# Mutating a nanobody against mouse thymic stromal lymphopoietin

The target was mouse thymic stromal lymphopoietin, a cytokine. The site comprised neighboring helices and a loop, with exposed aromatic and aliphatic side chains among polar ones.

Target sequence: YNFSNCNFTSITKIYCNIIFHDLTGDLKGAKFEQIEDCESKPACLLKIEYYTLNPIPGCPSLPDKTFARRTREALNDHCPGYPETERNDGTQEMAQEVQNICLNQTSQILRLWYSFMQSPE

Starting nanobody: QGQLVESGGGLVQPGGSLRLSCADAGSSKGIISEAWYRQAPGKERELVARIINGRFPNYADFVKGRFTISRDNAKSTLYLQMNSLKPEDTAMYYCARLTLGPYSVDEYWGQGTRVTVSA

This is the structural model for those sequences.
């Protein structure tokens, strides 16, 4: 999908008013093992979508978290032609939940949103 | 390590106004959000207003247009303009800042400033 077509002003408002709260609720004192980055709002949304909406080993709950559902809604609502994809509803047996892995992934997503806010369109 | 210092609290009559300030003695790098919280005696601390990346204010429902959060980037100072104050606004007011370090997310709090609204 080409994220250059998204309404970045609307997505920024949704991030600041809704997603930010759910994303940051448990991250105080969290540490990053690796820093993901991006240089434009479309490139940042590409990575935000990838890291937020795809399940990973050790954090199968990630796509079902409130901030992840809100991210999907924002893309559906403000990215013309964005495809709707079915979420896993518990059929994926990747691995048991490991809190450190989920916190690290959530921290990476926060870094990508920070870069989104600072990046040109 | 940044230190947040609130000022501008005091005693005011109902319907009055106060302007709270929150200054940072340290660096302003990596700020994700800045916020005002309040805590009345015997109650849990609650969000009053937040500004994300210095651009987008968000307010608790009870504010209803009475308060305005703003930031002076040149002075690294966060403000809360409080108008139409009510007795239920009586509380200790705290500023808070969330920052991205190179390898961590860090939260900073001030010591608070007291606001008393009474006749």
């Amino acid at each position: 999908y080409n994220f250059s077509n998204c309404n970045f002003t609307s997505i920024t408002k949704i991030y600041c008013n809704i997603i930010f709260h759910d994303l940051t609720g448990d991250l105080k004192g969290a540490k990053f093992e690796q820093i993901e980055d991006c240089e434009s709002k479309p490139a940042c949304l590409l990575k935000i979508e990838y890291y937020t909406l795809n399940p990973i080993p050790g954090c199968p709950s990630l796509p079902d978290k409130t901030f992840a559902r809100r991210t999907r809604e924002a893309l559906n609502d403000h990215c013309p032609g964005y495809p709707e994809t079915e979420r896993n509803d518990g059929t994926q047996e990747m691995a048991q939940e490991v809190q450190n892995i989920c916190l690290n992934q959530t921290s990476q997503i926060l870094r990508l949103w920070y870069s989104f806010m600072q990046s040109p369109e | 390590q940044g230190q947040l210092v609130e000022s501008g609290g005091g005693l005011v009559q109902p319907g009055g106004s106060l302007r709270l300030s929150c200054a940072d003695a340290g660096s302003s790098k990596g700020i994700i959000s800045e916020a005002w919280y309040r805590q009345a005696p015997g109650k849990e601390r609650e969000l009053v207003a937040r500004i994300i990346n210095g651009r987008f204010p968000n307010y608790a429902d009870f504010v209803k247009g009475r308060f305005t959060i703003s930031r002076d980037n040149a002075k690294s100072t966060l403000y809360l303009q409080m108008n139409s104050l009510k007795p239920e606004d009586t509380a200790m007011y705290y500023c808070a800042r969330l920052t991205l370090g190179p390898y961590s997310v860090d939260e900073y709090w001030g010591q608070g400033t007291r606001v008393t609204v009474s006749a």

Numbering is sequential along each chain, not by an antibody scheme. All structures and effects on binding were computed, and none was tested experimentally. Each design was built on the best so far, called the reference.

## Y103I and V105F

Carrying Y103I and V105F in CDR3, the binder was predicted to bind like the starting reference. Binder I103 kept the backbone hydrogen bond to target F32, which needs no particular side chain. Binder F105 still touched target F32, but traded L27 packing and backbone bonds to G29 and A30 for contact with S107 and L110. Neither mutation was kept.

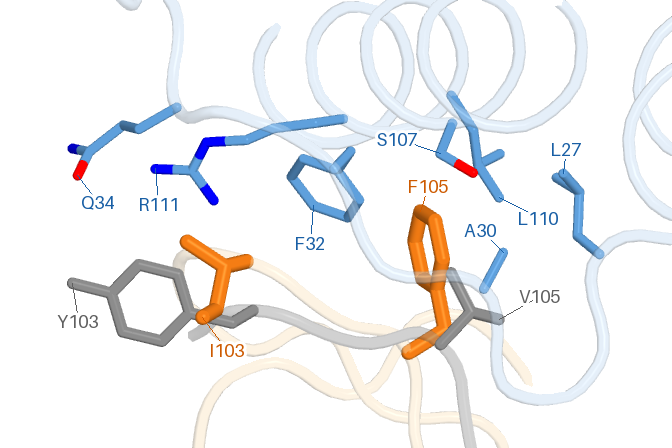
Y103I and V105F near target L27, F32 and L110, with old side chains gray, new ones orange and target residues blue. Only one of the repeated predictions is pictured each time, with dashes for its possible hydrogen bonds; only those that persist from model to model count as bonds in the text.

## K29F, N53Q and P102A

The modeled interface after K29F, N53Q and P102A was plausibly more stable. In CDR2, N53 had touched target M117; the longer glutamine also reached Y114 and hydrogen-bonded to its backbone. Binder position 29 made no lasting contact either way, and 102 stayed peripheral. The contacts pointed to Q53, although this design did not isolate it. All three mutations entered the reference.

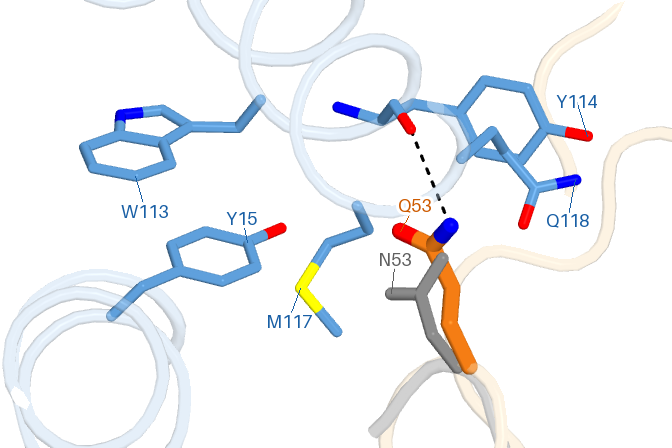
N53Q beside target Y114 and M117.

## Y103M

Y103M left the predicted hold on the target neither tighter nor looser. Methionine preserved the backbone bond to target F32 and added packing against E33, suggesting that the tyrosine ring was dispensable. The reference kept Y103.

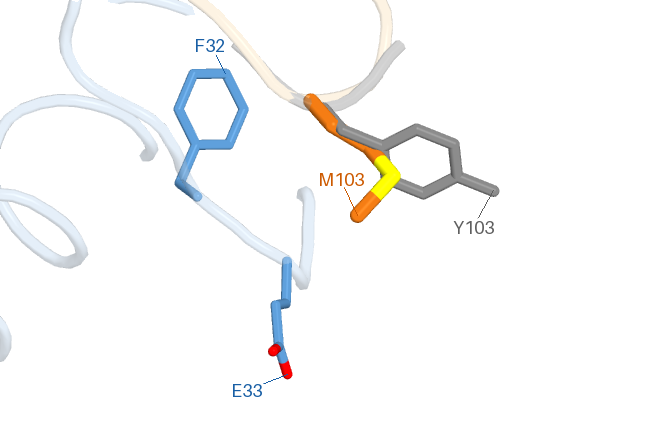
Y103M beside target F32 and E33.

## A102S, Y103T and V105I

With A102S, Y103T and V105I included, the binder was expected to track the reference closely. Binder S102 only grazed the target, and T103 retained the backbone bond. Binder I105 kept valine's packing against target L27, F32 and L110, adding S107 and a backbone bond to G29. The extra contacts brought no evident gain, and the set was dropped.

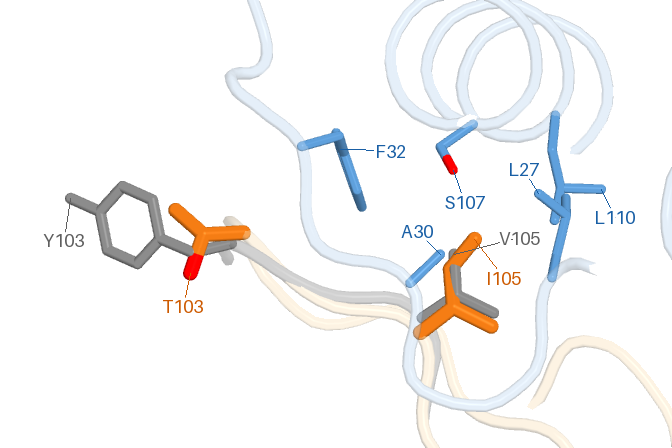
V105I and Y103T near target L27, A30, F32 and L110.

## Q53N

Introducing Q53N was predicted to weaken binding. The shorter amide still touched target M117 but lost both packing and hydrogen bonding with Y114, while nearby contacts rearranged. This reversion isolated binder position 53 and suggested that glutamine's extra reach mattered. Q53 stayed.

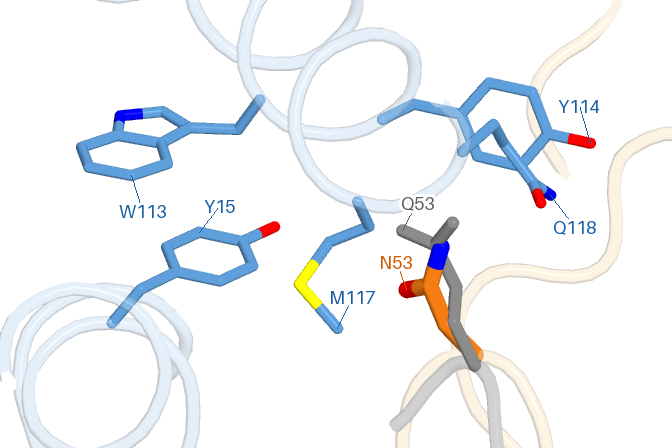
Q53N beside target Y114 and M117.

## I52L, F56L and V105Y

With I52L, F56L and V105Y, computed binding deteriorated sharply versus the reference. Binder I52 had rested against target C16 and F20, binder F56 against T12, K13 and C16, and binder V105 against L27, F32 and L110. The mutant could not be placed reliably on the target, so its contacts could not explain the loss. All three were discarded.

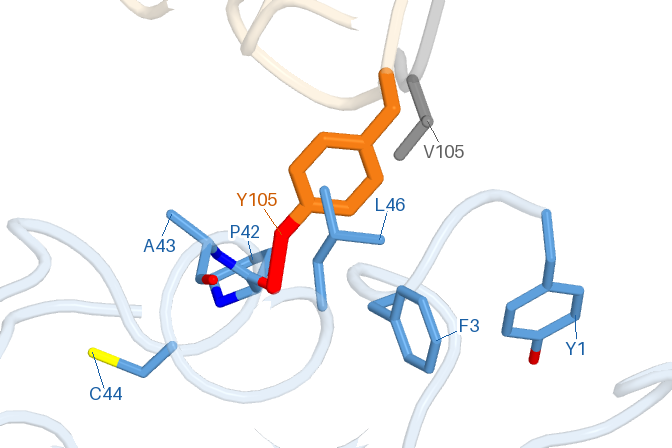
V105Y, with the old binder overlaid on the new pose, near target Y1, F3 and P42.

## Q53F and S104F

Carrying Q53F and S104F, the binder was predicted to bind far worse than the reference. Binder F53 still touched target Y114 and M117, but its ring could not supply glutamine's hydrogen bond. Binder position 104, previously peripheral, now pressed against target K31. The lost bond or the added bulk could have been responsible, and neither mutation was kept.

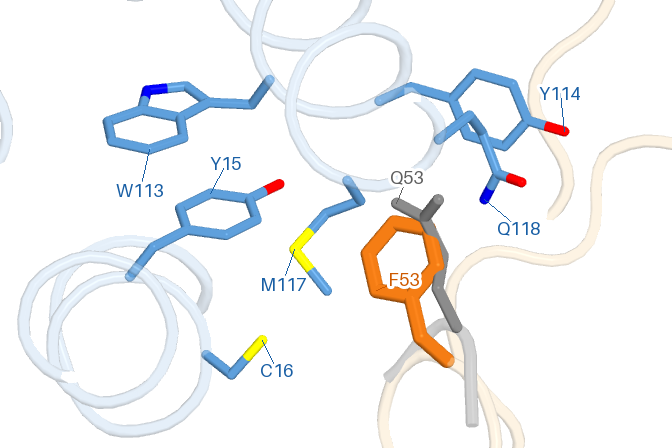
Q53F near target W113, Y114 and M117.

## N58Q

After N58Q in CDR2, the modeled interface was plausibly as stable as before. Asparagine had only brushed target N17 in the reference, whereas glutamine hydrogen-bonded to N17 and the C16 backbone. Such bonds may barely repay the cost of displacing water. The reference kept N58.

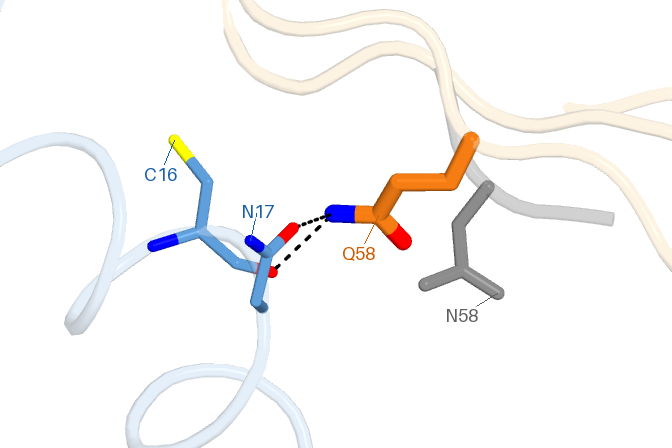
N58Q beside target C16 and N17.

## G30Y and G101F

G30Y and G101F loosened the predicted hold on the target. In CDR1, Y30 settled against target Y114, which glycine had hardly reached. In CDR3, F101 lost glycine's backbone bond to target R111 and found no lasting replacement. Glycine may have allowed a loop shape that phenylalanine resisted, though the mutations were not separated. Both were dropped.

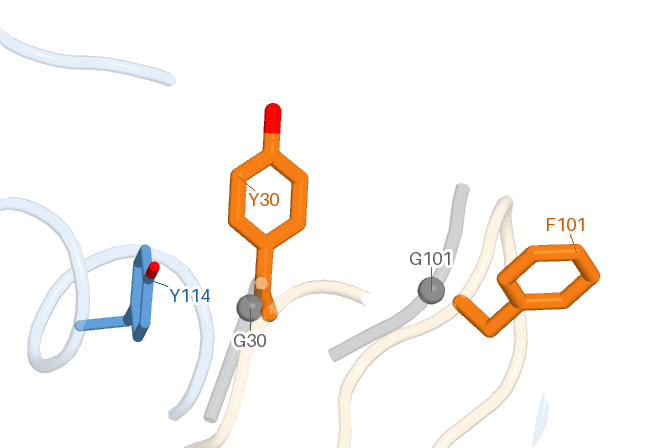
G30Y and G101F, shown with target Y114.

## I32L and S33A

With I32L and S33A in CDR1, the binder was expected to outbind the reference slightly. Binder L32 kept contact with target F20 and L110 and extended to Y114. Binder A33 touched target F20 as serine had, without the hydroxyl. The pair perhaps suited this nonpolar surface better, although binder V105 lost its backbone bond to target A30. Both entered the reference.

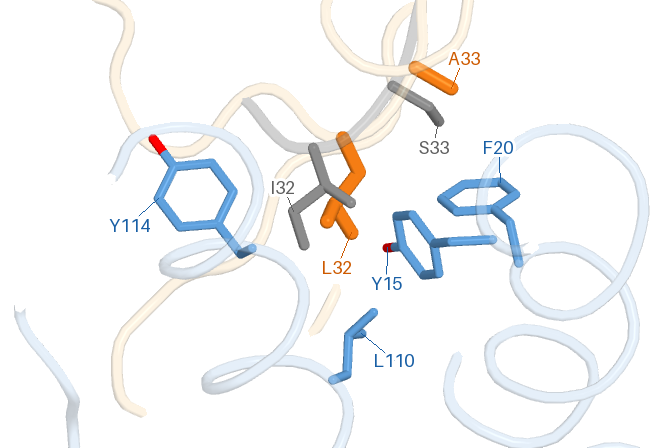
I32L and S33A near target F20, L110 and Y114.

## F56W, L100W and S104V

Introducing F56W, L100W and S104V was predicted to weaken binding. Binder W56 kept phenylalanine's packing and added a hydrogen bond to target N17, while binder V104 met target G29. Binder W100 retained target F32, L110 and R111 but lost Y114, so the indole may have fitted less well than leucine. None was carried forward.

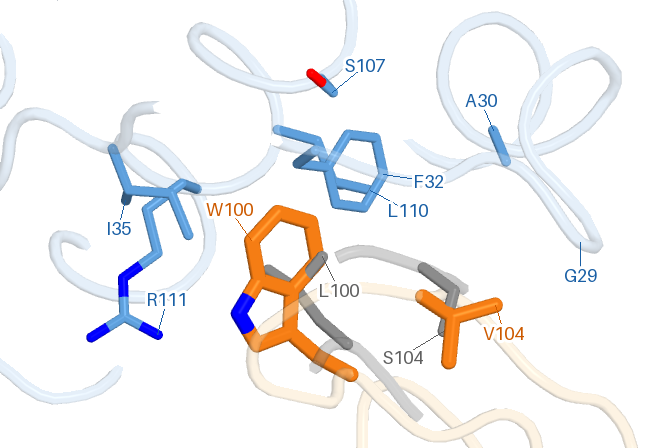
L100W and S104V near target G29, F32, L110 and R111.

## A33S, Q53G and R55I

With A33S, Q53G and R55I, computed binding held steady versus the reference. Binder S33 still touched target F20, but G53 gave up packing against target Y114 and M117, and binder I55 only skimmed M117, where arginine had packed. New contacts from CDR3 to target E33 and Q34 appeared. Opposing effects may have canceled, and the reference was unchanged.

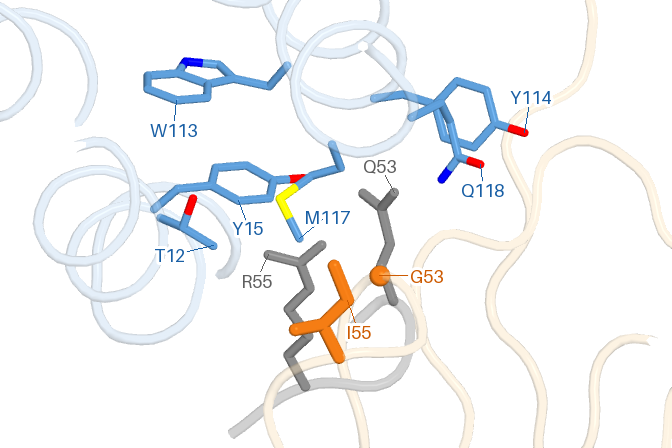
Q53G and R55I near target Y114, M117 and Q118.

## L100Y and A102W

Carrying L100Y and A102W, the binder was predicted to bind far worse than the reference. Binder Y100 gained hydrogen bonds to target Q34 and S107 but, like W100, lost target Y114. Binder position 102, formerly marginal, gained a backbone bond to target Q34. The new polar contacts apparently could not offset a poorer fit of one or both large rings. Neither was kept.

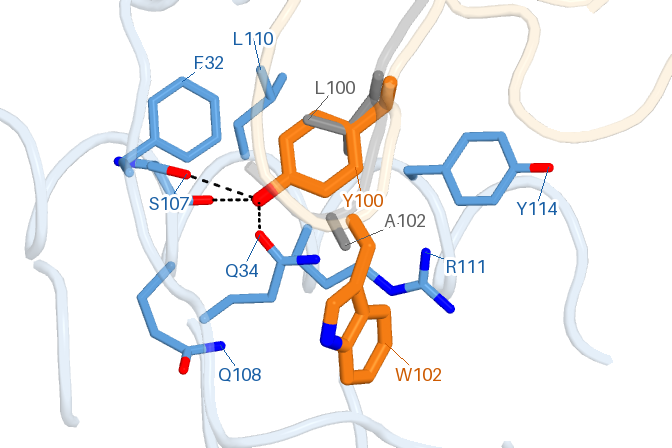
L100Y and A102W near target Q34, S107 and Y114.

## R55I

The modeled interface after R55I alone was plausibly more stable. Both side chains lay against target M117, but isoleucine offered a wholly nonpolar partner. It also removed a positive charge that had been near target K41 in the starting model, and binder N58 regained its bond to target N17. Any of these might have helped. The result suggested that A33S and Q53G together had masked this benefit earlier. R55I entered the reference.

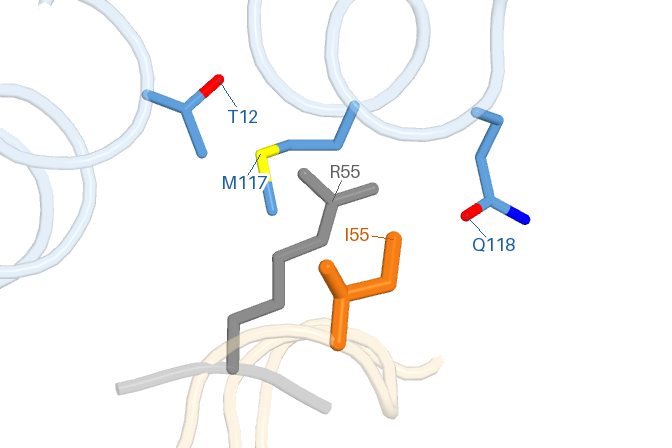
R55I near target T12, M117 and Q118.

## F56T and V105S

F56T and V105S made the predicted hold much looser. Binder F56 had covered target K13, C16 and N17, whereas threonine reached only C16. Binder S105 gave up valine's packing against target L27 and F32. Smaller, polar side chains probably left these patches poorly covered, though their separate costs were unknown. Both were discarded.

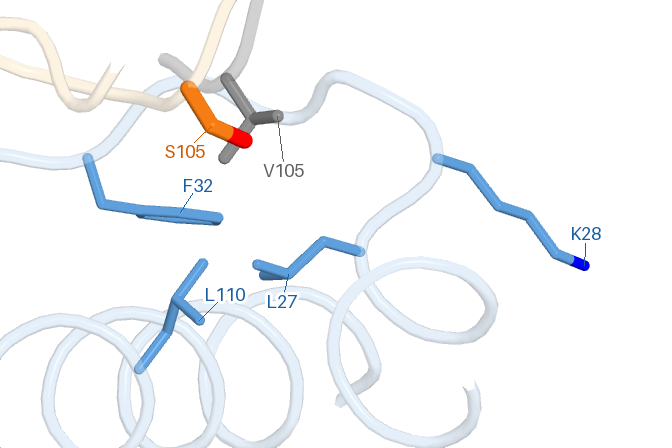
V105S near target L27, F32 and L110.

## The final design and what the predictions favored

The best design carried K29F, I32L, S33A, N53Q, R55I and P102A. It was predicted to bind far better than the start, with a confidently modeled interface.

Final sequence: QGQLVESGGGLVQPGGSLRLSCADAGSSFGILAEAWYRQAPGKERELVARIIQGIFPNYADFVKGRFTISRDNAKSTLYLQMNSLKPEDTAMYYCARLTLGAYSVDEYWGQGTRVTVSA

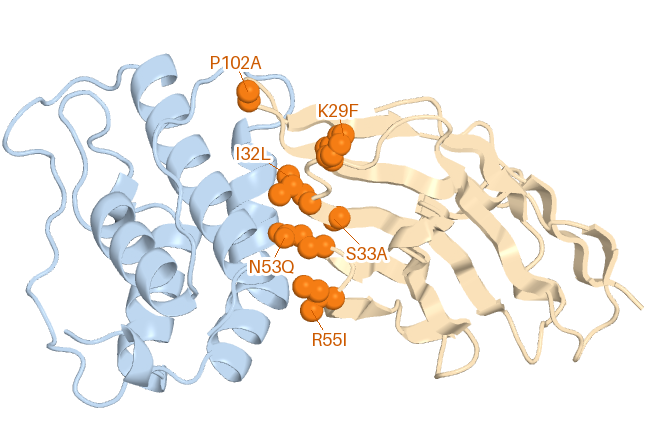
The final complex, with the target pale blue, the binder pale orange and side chains that differ from the start as orange spheres.

The predictions favored closely fitted nonpolar side chains across the helices: binder L32, A33 and I52 around target F20, binder I55 against target M117, and binder F56 over target C16. At binder position 53, glutamine, able to reach the target Y114 backbone, was preferred to asparagine.

In CDR3, they favored aliphatic residues around target F32, with leucine at binder position 100 and valine at 105, where isoleucine and phenylalanine were tolerated in combinations. Binder position 103 bonded through its backbone and accepted varied side chains. Binder L98 packed against target T24 and K28, and binder E107 formed a salt bridge with K28, but neither was varied.

The predictions disfavored designs with large rings at binder positions 100, 101, 102 or 104, and those pairing a smaller residue at 56 with serine or tyrosine at 105. These cautions all came from combined mutations. Extra hydrogen bonds alone did not reliably improve predicted binding.